# A nanobody against a nonpolar helical surface of hamster S100

The site on Protein S100 from Mesocricetus auratus poses a mixed chemical problem. Its helices display leucine, phenylalanine and tyrosine side chains close to a run of acidic residues, so a binder must cover nonpolar surface while leaving nearby carboxylates paired or solvated. All structures and outcomes described here are computed predictions, and none has been measured.

Target sequence: METPLEKALTTMVTTFHKYSGREGSKLTLSRKELKELIKAELSLAEKMKDSSIDNLMKSLDKNSDQEIDFKEYSVFLTTLCMAYNDFFLEDNK

Starting nanobody sequence: EVQLVESGGGLVQAGGSLRLSCAASGFTSDILLMTWYRQAPGKEREWVAAILFDGLTRYADSVKGRFTISRDNSKNTVYLQMNSLKPEDTAVYYCNVKELHIGGPPPEYWGQGTQVTVSS

The predicted pose of the binder on its target:
Amino acid sequence: METPLEKALTTMVTTFHKYSGREGSKLTLSRKELKELIKAELSLAEKMKDSSIDNLMKSLDKNSDQEIDFKEYSVFLTTLCMAYNDFFLEDNK
Amino acid sequence: EVQLVESGGGLVQAGGSLRLSCAASGFTSDILLMTWYRQAPGKEREWVAAILFDGLTRYADSVKGRFTISRDNSKNTVYLQMNSLKPEDTAVYYCNVKELHIGGPPPEYWGQGTQVTVSS
């Protein structure tokens, strides 16, 4: 039986592959696929400008191959998690 | 370079209203968390309200029901609508922003503050 935390992990993985499998390498997200993922799966409503995606790509793409592998994607999600954590901790003060 | 400019402060009578603005510019990455703090003379800086990148908001108990935080991403600006003001709300109000930074702690930026004075 899958726990809520295990379901969250599964969701992270399946979400990556839902978009990385669309074009090019199935193991990475292109700029287009990353934009589609962010727009559809994350509530970053007014943050869909092309310049924001380019900056995000530059930050995530550690090996400068202009693709985002699963490790880089995972760091991105973890960074968002830290923002949620900060948000809730600020409220308790 | 990153700049946060607060405006909208002033002198107001108790029961009145003010709207603070924090205009953010120079950011190269997405803004994850925008927060208002305040500091009265001789006191520690106090958290007031926050808005997260997904639109969730939270408020300090002392301001719930009276203050509303909002943002306009097209202007990269956060607002604090302050209603039913009390003398206890007198403080310098600071805007704080945490920026997305992959692989490290989010860079944190502060504005210079705007004075709010509520007279009885």
């Amino acid at each position: 039986m899958e726990t809520p935390l295990e379901k969250a992990l599964t969701t992270m993985v399946t979400t990556f592959h839902k978009y990385s499998g669309r074009e090019g390498s199935k193991l990475t997200l292109s700029r287009k696929e990353l934009k589609e993922l962010i727009k559809a799966e994350l509530s970053l409503a007014e943050k869909m400008k092309d310049s924001s995606i380019d900056n995000l790509m530059k930050s995530l793409d550690k090996n400068s191959d202009q693709e985002i592998d699963f490790k880089e994607y995972s760091v991105f999600l973890t960074t968002l998690c830290m923002a949620y954590n900060d948000f809730f901790l600020e409220d308790n003060k | 370079e990153v700049q946060l400019v607060e405006s909208g402060g002033g002198l107001v009578q108790a029961g009145g209203s003010l709207r603070l603005s924090c205009a953010a510019s120079g950011f190269t990455s997405d803004i994850l968390l925008m927060t208002w703090y305040r500091q009265a003379p001789g006191k520690e800086r106090e958290w007031v309200a926050a808005i997260l990148f997904d639109g969730l908001t939270r408020y300090a108990d002392s301001v719930k029901g009276r203050f509303t935080i909002s943002r306009d991403n097209s202007k990269n600006t956060v607002y604090l609508q302050m209603n039913s003001l009390k003398p206890e709300d007198t403080a310098v109000y600071y805007c704080n922003v945490k920026e997305l930074h992959i692989g490290g702690p989010p860079p944190e930026y502060w504005g210079q503050g705007t004075q709010v004075t509520v007279s009885s």

Numbering is sequential along each chain and follows no antibody scheme. At the start, binder CDR2 lies against target Ala83, Tyr84 and Phe87, while CDR3 places Ile102 against target Leu56, Ser59, Leu60 and Phe76. Binder Lys98, Tyr37 and Arg58 make polar contacts with target Asp86, Glu90 and Asp91, respectively. All mutations are in the binder, and each mutant is built on, and compared with, the best design so far.

## The CDR loops and the target helices

Think of Leu52→Met as a neutral mutation for predicted binding. At this CDR2 position, methionine rests against target Ala83, Tyr84 and Phe87 just as leucine does, which suggests that either aliphatic side chain can cover the patch. The starting design is retained.

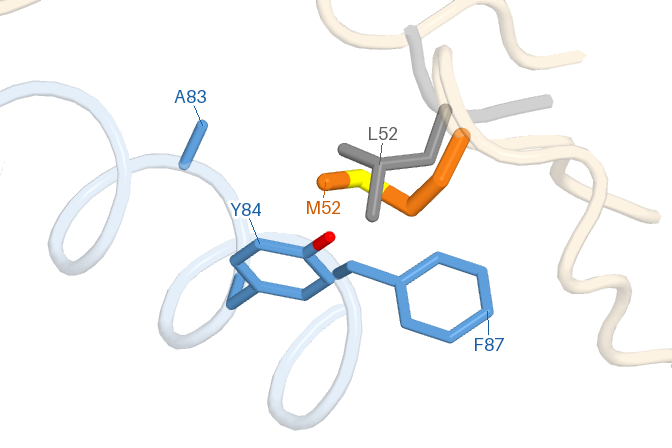
Leu52→Met beside target Ala83, Tyr84 and Phe87, with the old side chain gray, the new one orange and target residues blue. Only one of the repeated predictions is pictured each time, with dashes for its possible hydrogen bonds; only those that persist from model to model count as bonds in the text.

The Asp30→Trp mutant, modelled in complex with the target, is seemingly a stronger binder. The CDR1 aspartate only grazes target Ser52, whereas tryptophan reaches target Ile38, Leu44, Leu56 and Phe76. The likely benefit is that a large ring buries nonpolar surface that a short carboxylate cannot use. Trp30 is carried forward.

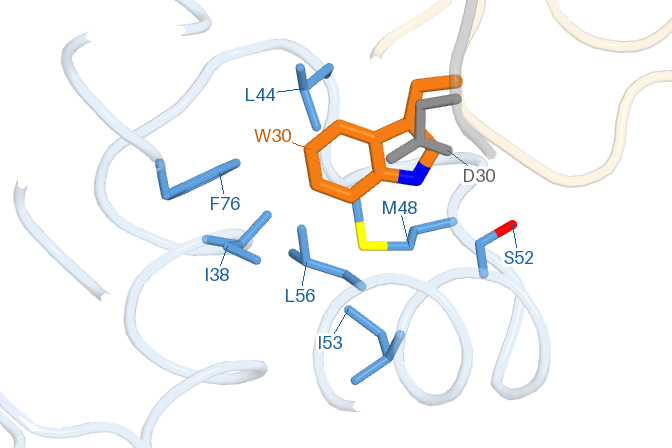
Asp30→Trp among target Ile38, Leu44, Ser52, Leu56 and Phe76.

Incorporating Pro106→Ser is predicted to leave affinity about the same. This CDR3 proline makes only marginal contact with target Asp86, and serine has no persistent partner, so little appears to be at stake. Proline stays.

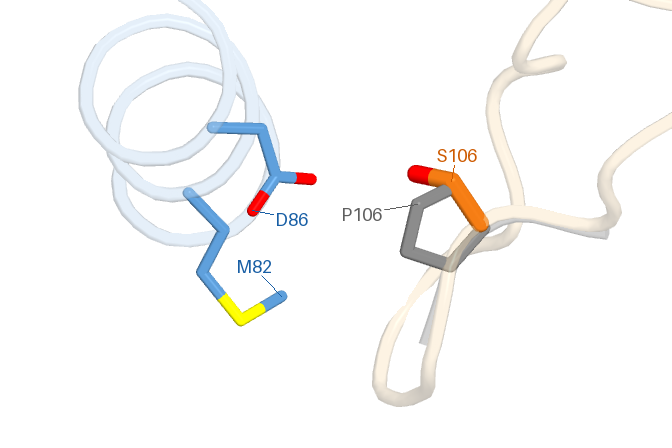
Pro106→Ser near target Met82 and Asp86.

Introduced into the best design so far, Leu52→Met + Arg58→Val + Ile102→His produces a large loss in predicted binding. Met52 preserves the leucine contacts, but Val58 in CDR2 forfeits arginine's hydrogen bonds to the backbone of target Phe87 and Phe88. His102 gains a hydrogen bond to the backbone of target Ser59 while leaving target Leu56, Phe76 and Thr79. Because Met52 alone is neutral in the starting design, the other mutations are the likelier causes. None is kept.

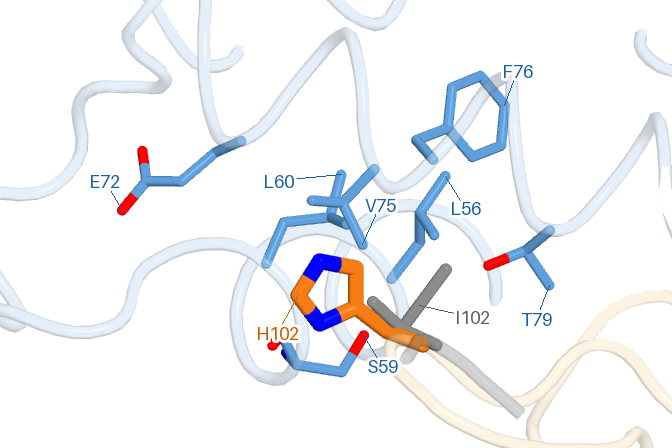
Ile102→His beside target Leu56, Ser59, Leu60, Val75 and Phe76.

Think of Ser29→Leu + Leu52→Met as a predicted upgrade to binding. Ser29 in CDR1 has no stable partner, whereas leucine lies against target Asn55 and Leu56. Met52 again covers the same patch as leucine. The added CDR1 packing is a plausible source of the gain, although it is not tested alone and the contacts of binder Trp30 and Phe53 also rearrange. Both mutations are carried forward.

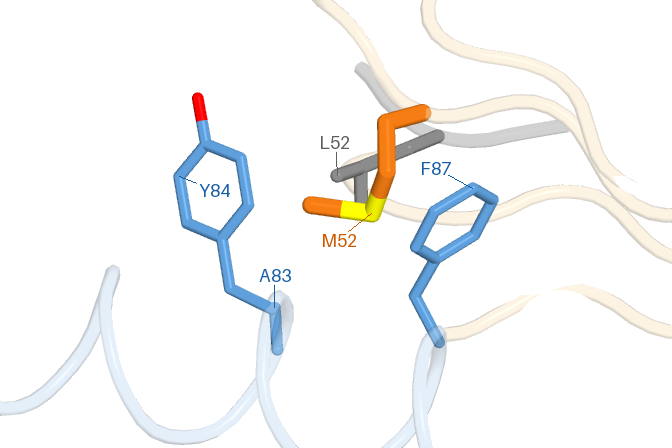
Leu52→Met against target Ala83, Tyr84 and Phe87.

## The aromatic patch and the CDR3 contact surface

Modelled with the target, the Met52→Arg mutant appears to be a weaker binder. Arginine retains contact with target Phe87 but gives up target Ala83 and Tyr84. This single mutation suggests that a charged guanidinium group, which is costly to remove from water, suits the patch poorly. Met52 stays.

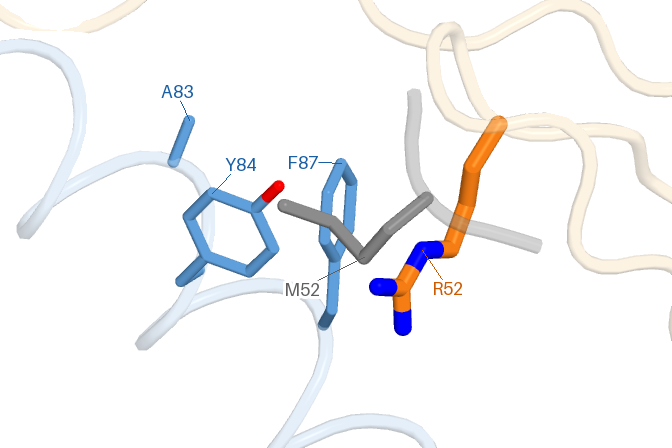
Met52→Arg beside target Ala83, Tyr84 and Phe87.

Incorporating Phe53→Met + Leu100→Trp is expected to reduce affinity sharply. In CDR2, Met53 keeps target Leu44 but loses target Ser43 and Tyr84. In CDR3, Trp100 extends beyond target Thr79 to Leu56 and Phe76, which lose contact with binder Leu29 and Ile102, respectively. The indole may therefore displace existing packing while position 53 loses a useful ring. The pair is discarded.

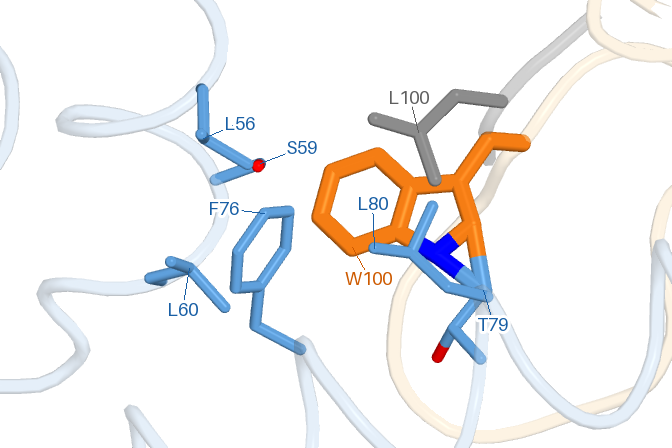
Leu100→Trp near target Leu56, Phe76 and Thr79.

Introduced into the best design so far, Asp54→Thr + Ile102→Thr produces a large drop in computed binding. Asp54 in CDR2 hydrogen-bonds to target Tyr84, which threonine scarcely reaches. Thr102 hydrogen-bonds to target Ser59 but lacks isoleucine's packing against target Leu56 and Phe76. As with His102, polar bonding may be a poor exchange for nonpolar coverage, though the effects of these mutations cannot be separated. Neither is retained.

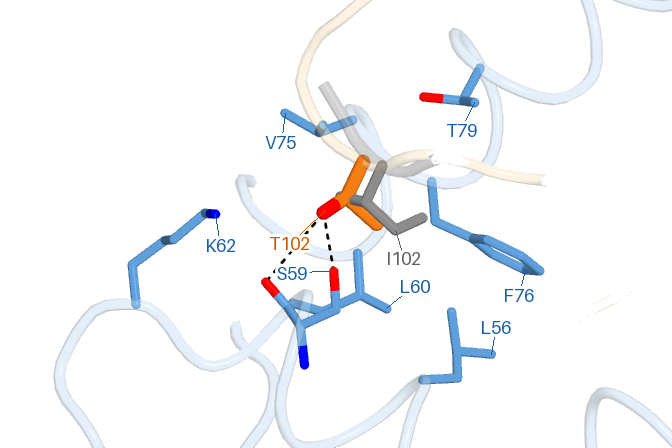
Ile102→Thr beside target Leu56, Ser59, Leu60 and Phe76.

Think of Leu32→Thr + Phe53→Tyr + Gly103→Leu as a major downgrade to predicted binding. Thr32 in CDR1 abandons target Leu80 and Ala83, and Leu103 in CDR3 exchanges glycine's backbone hydrogen bond to target Thr79 for contact with target Val75. Tyr53 gains a hydrogen bond to target Tyr84, but the nanobody shifts on the site, and its Thr28 and Leu29 lose their contacts. The disruption is too widespread to assign to one mutation, and the mutant is set aside.

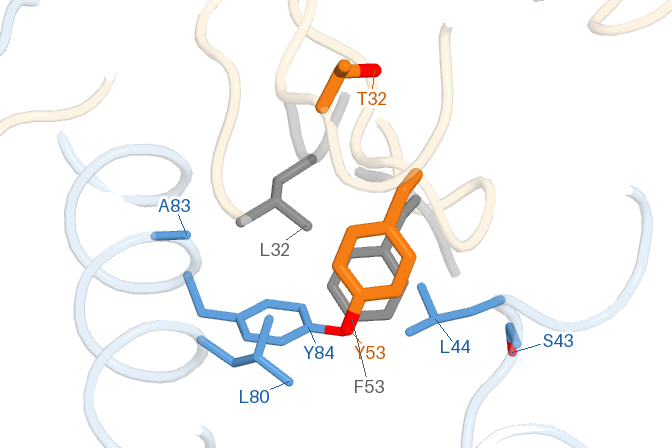
Phe53→Tyr and Leu32→Thr near target Leu44, Leu80, Ala83 and Tyr84.

The Leu100→Met + His101→Lys + Gly104→Tyr mutant, modelled in the complex, seemingly binds more strongly. Position 100 switches from target Thr79 to Phe76, a suitable partner for a flexible thioether. Positions 101 and 104 only skim the target, before and after. Elsewhere, binder Pro105 and Pro106 settle against target Met82, and binder Phe53 regains target Leu80. The gain may reflect better seating of CDR3 as a whole, and all three mutations are carried forward.

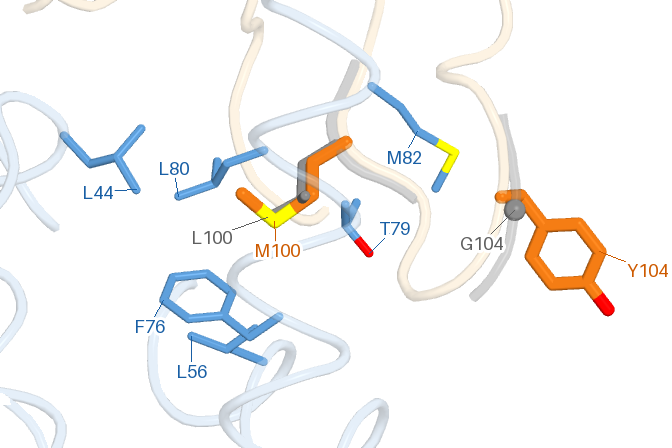
Leu100→Met and Gly104→Tyr near target Phe76, Thr79 and Met82.

## CDR2 and the acidic edge

Incorporating Met52→Phe + Phe53→Val + Arg58→Lys is predicted to reduce affinity. Phe52 preserves methionine's partners, and Lys58 still hydrogen-bonds to the target backbone at Phe87. The clearest deficit is at Val53, which keeps target Leu44 but falls short of Leu80 and Tyr84. Lost aromatic coverage is thus a reasonable, unproven explanation. The mutant is dropped.

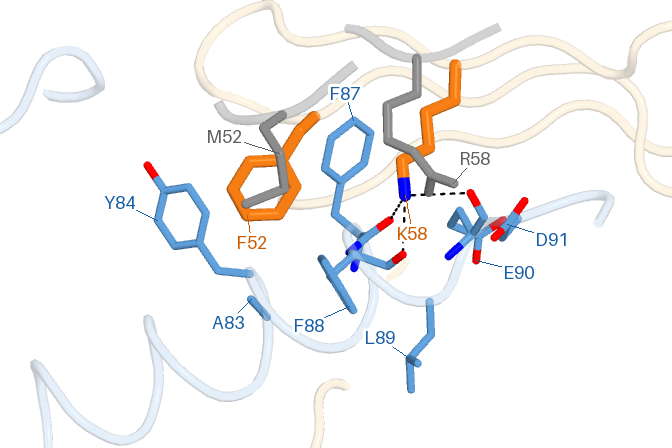
Arg58→Lys and Met52→Phe beside target Tyr84, Phe87, Phe88 and Glu90.

Introduced into the best design so far, Thr35→Tyr + Leu56→Val produces a loss in predicted binding. Thr35, at the end of CDR1, hardly reaches target Glu90, whereas tyrosine lies against it and hydrogen-bonds to target Asp86. Binder position 56 touches target Phe87 either way. These local contacts do not explain the loss, although binder Arg58 loses its hydrogen bond to the target backbone and binder Pro106 leaves target Met82. Neither mutation is kept.

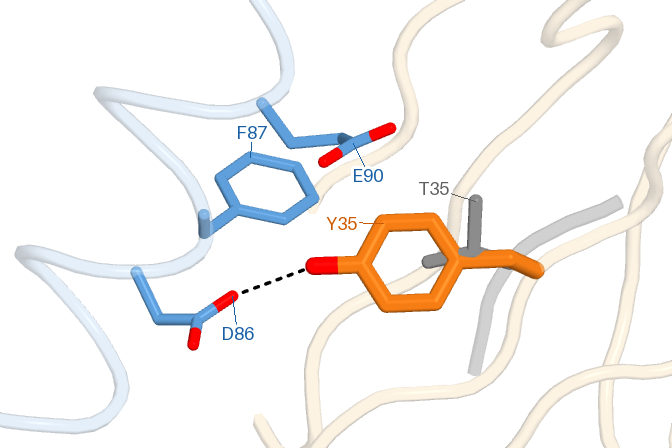
Thr35→Tyr near target Asp86, Phe87 and Glu90.

Think of Met52→Tyr + Lys101→Gln as a severe downgrade to modelled binding. Tyr52, like Arg52, holds only target Phe87, and the nearby binder residues Leu32, Leu33 and Ala50 also lose packing. Position 101 remains at the fringe of target Thr79. Since phenylalanine preserves the contacts at position 52, the tyrosine hydroxyl may be hard to accommodate, though this pair does not isolate it. Met52 and Lys101 stay.

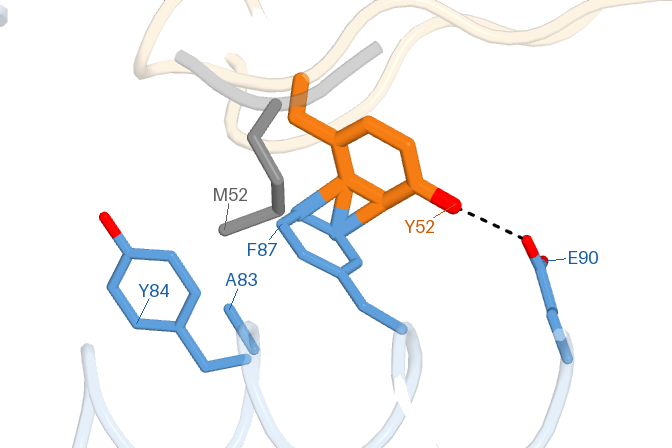
Met52→Tyr beside target Ala83, Tyr84, Phe87 and Glu90.

The Phe53→Trp + Arg58→Pro mutant, modelled with the target, is seemingly a much weaker binder. Trp53 retains phenylalanine's partners and adds target Leu42. Pro58 still touches target Phe87 but cannot donate a hydrogen bond to its backbone, and binder Leu32 and Leu33 lose packing. Proline may distort the strand, or the larger ring may crowd its neighbours. The pair is not adopted.

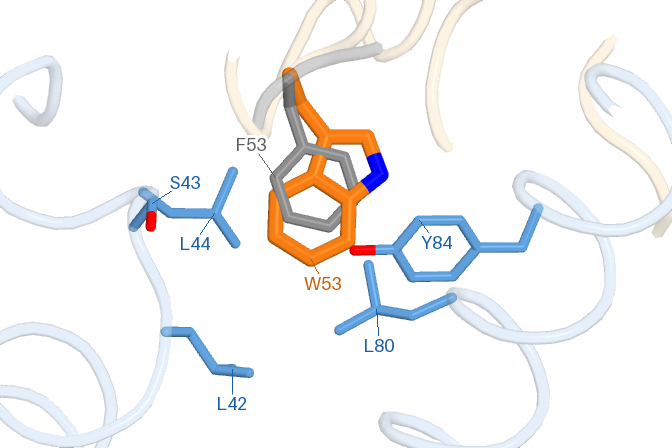
Phe53→Trp among target Leu42, Leu44, Leu80 and Tyr84.

## CDR1 and the far end of CDR3

Incorporating Leu29→Gln + Pro105→Arg is expected to leave affinity essentially unchanged. Gln29 gives up packing against target Leu56 but hydrogen-bonds to target Ser59 and the backbone of target Asn55. Arg105 trades contact with target Met82 for a salt bridge to target Asp86. The polar gains may roughly offset the nonpolar losses, and the best design so far stands.

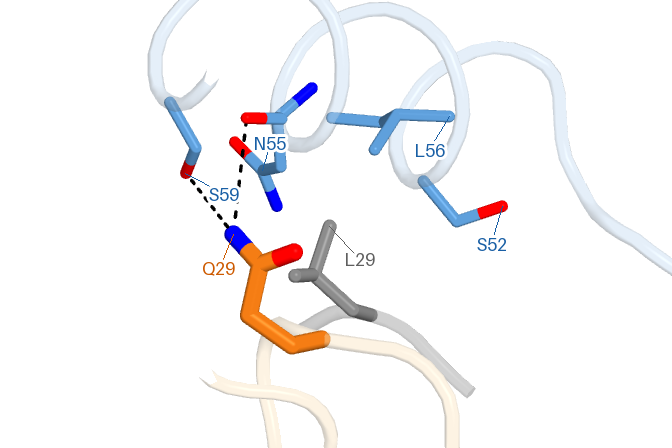
Leu29→Gln beside target Ser52, Asn55, Leu56 and Ser59.

Introduced into the best design so far, Pro107→Glu produces no net change in predicted binding. Neither side chain engages the target consistently, so the new charge probably remains in solvent. Pro107 is retained.

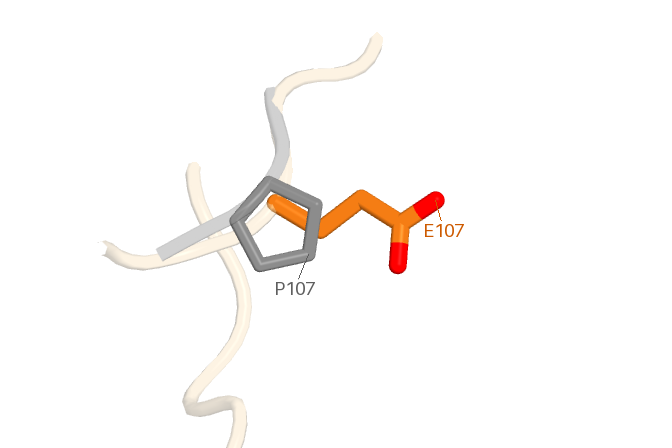
Pro107→Glu, with no target residue close enough to be drawn.

Think of Trp30→Glu + Met52→Leu as a large predicted downgrade to binding. Trp30 here hydrogen-bonds to the backbone of target Leu44 and lies against target Leu44, Met48, Ser52 and Leu56, of which glutamate keeps only Met48. Leu52 preserves methionine's contacts, and these two residues are interchangeable in the starting design. The loss therefore most likely comes from returning a carboxylate to a largely nonpolar pocket. The mutant is discarded.

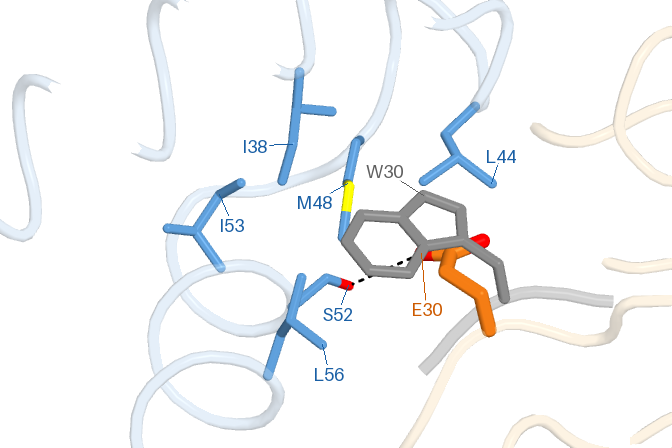
Trp30→Glu among target Leu44, Met48, Ser52 and Leu56.

## The whole interface

The overall best design carries Ser29→Leu + Asp30→Trp + Leu52→Met + Leu100→Met + His101→Lys + Gly104→Tyr. It is predicted to bind far better than the start, and its interface is modelled with confidence.

Final sequence: EVQLVESGGGLVQAGGSLRLSCAASGFTLWILLMTWYRQAPGKEREWVAAIMFDGLTRYADSVKGRFTISRDNSKNTVYLQMNSLKPEDTAVYYCNVKEMKIGYPPPEYWGQGTQVTVSS

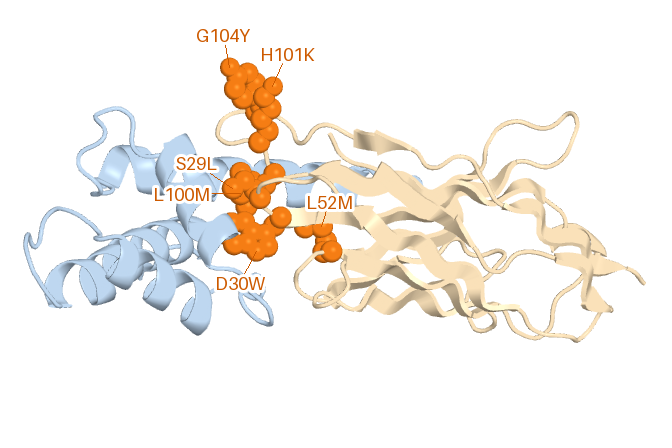
The final complex, with the target pale blue, the binder pale orange and side chains that differ from the start as orange spheres.

The predictions favor broad nonpolar coverage bordered by polar contacts. The clearest evidence supports tryptophan at binder position 30, against target Leu44 and Leu56, and methionine or leucine at position 52, across target Ala83, Tyr84 and Phe87. Combined mutants suggest keeping binder Phe53 against target Leu80 and Tyr84, together with aliphatic side chains at binder positions 32 and 102. Met100 is favored as part of a set with Lys101 and Tyr104, and position 29 accepts leucine or, alongside Arg105, glutamine.

At the border, the favored design retains hydrogen bonds from binder Asp54 to target Tyr84, from binder Arg58 to the backbone of target Phe87, and from the backbone of binder Gly103 to target Thr79. It also keeps the salt bridge between binder Lys98 and target Asp86, which no mutant tests.

The predictions disfavor an acidic residue at binder position 30 and arginine at 52. Less directly, they count against tyrosine at 52, polar residues at 102, and the tested replacements of Phe53 and Arg58. The peripheral mutations at 106 and 107 make little difference, and a new hydrogen bond offers no assurance of better predicted binding when nonpolar packing is lost with it.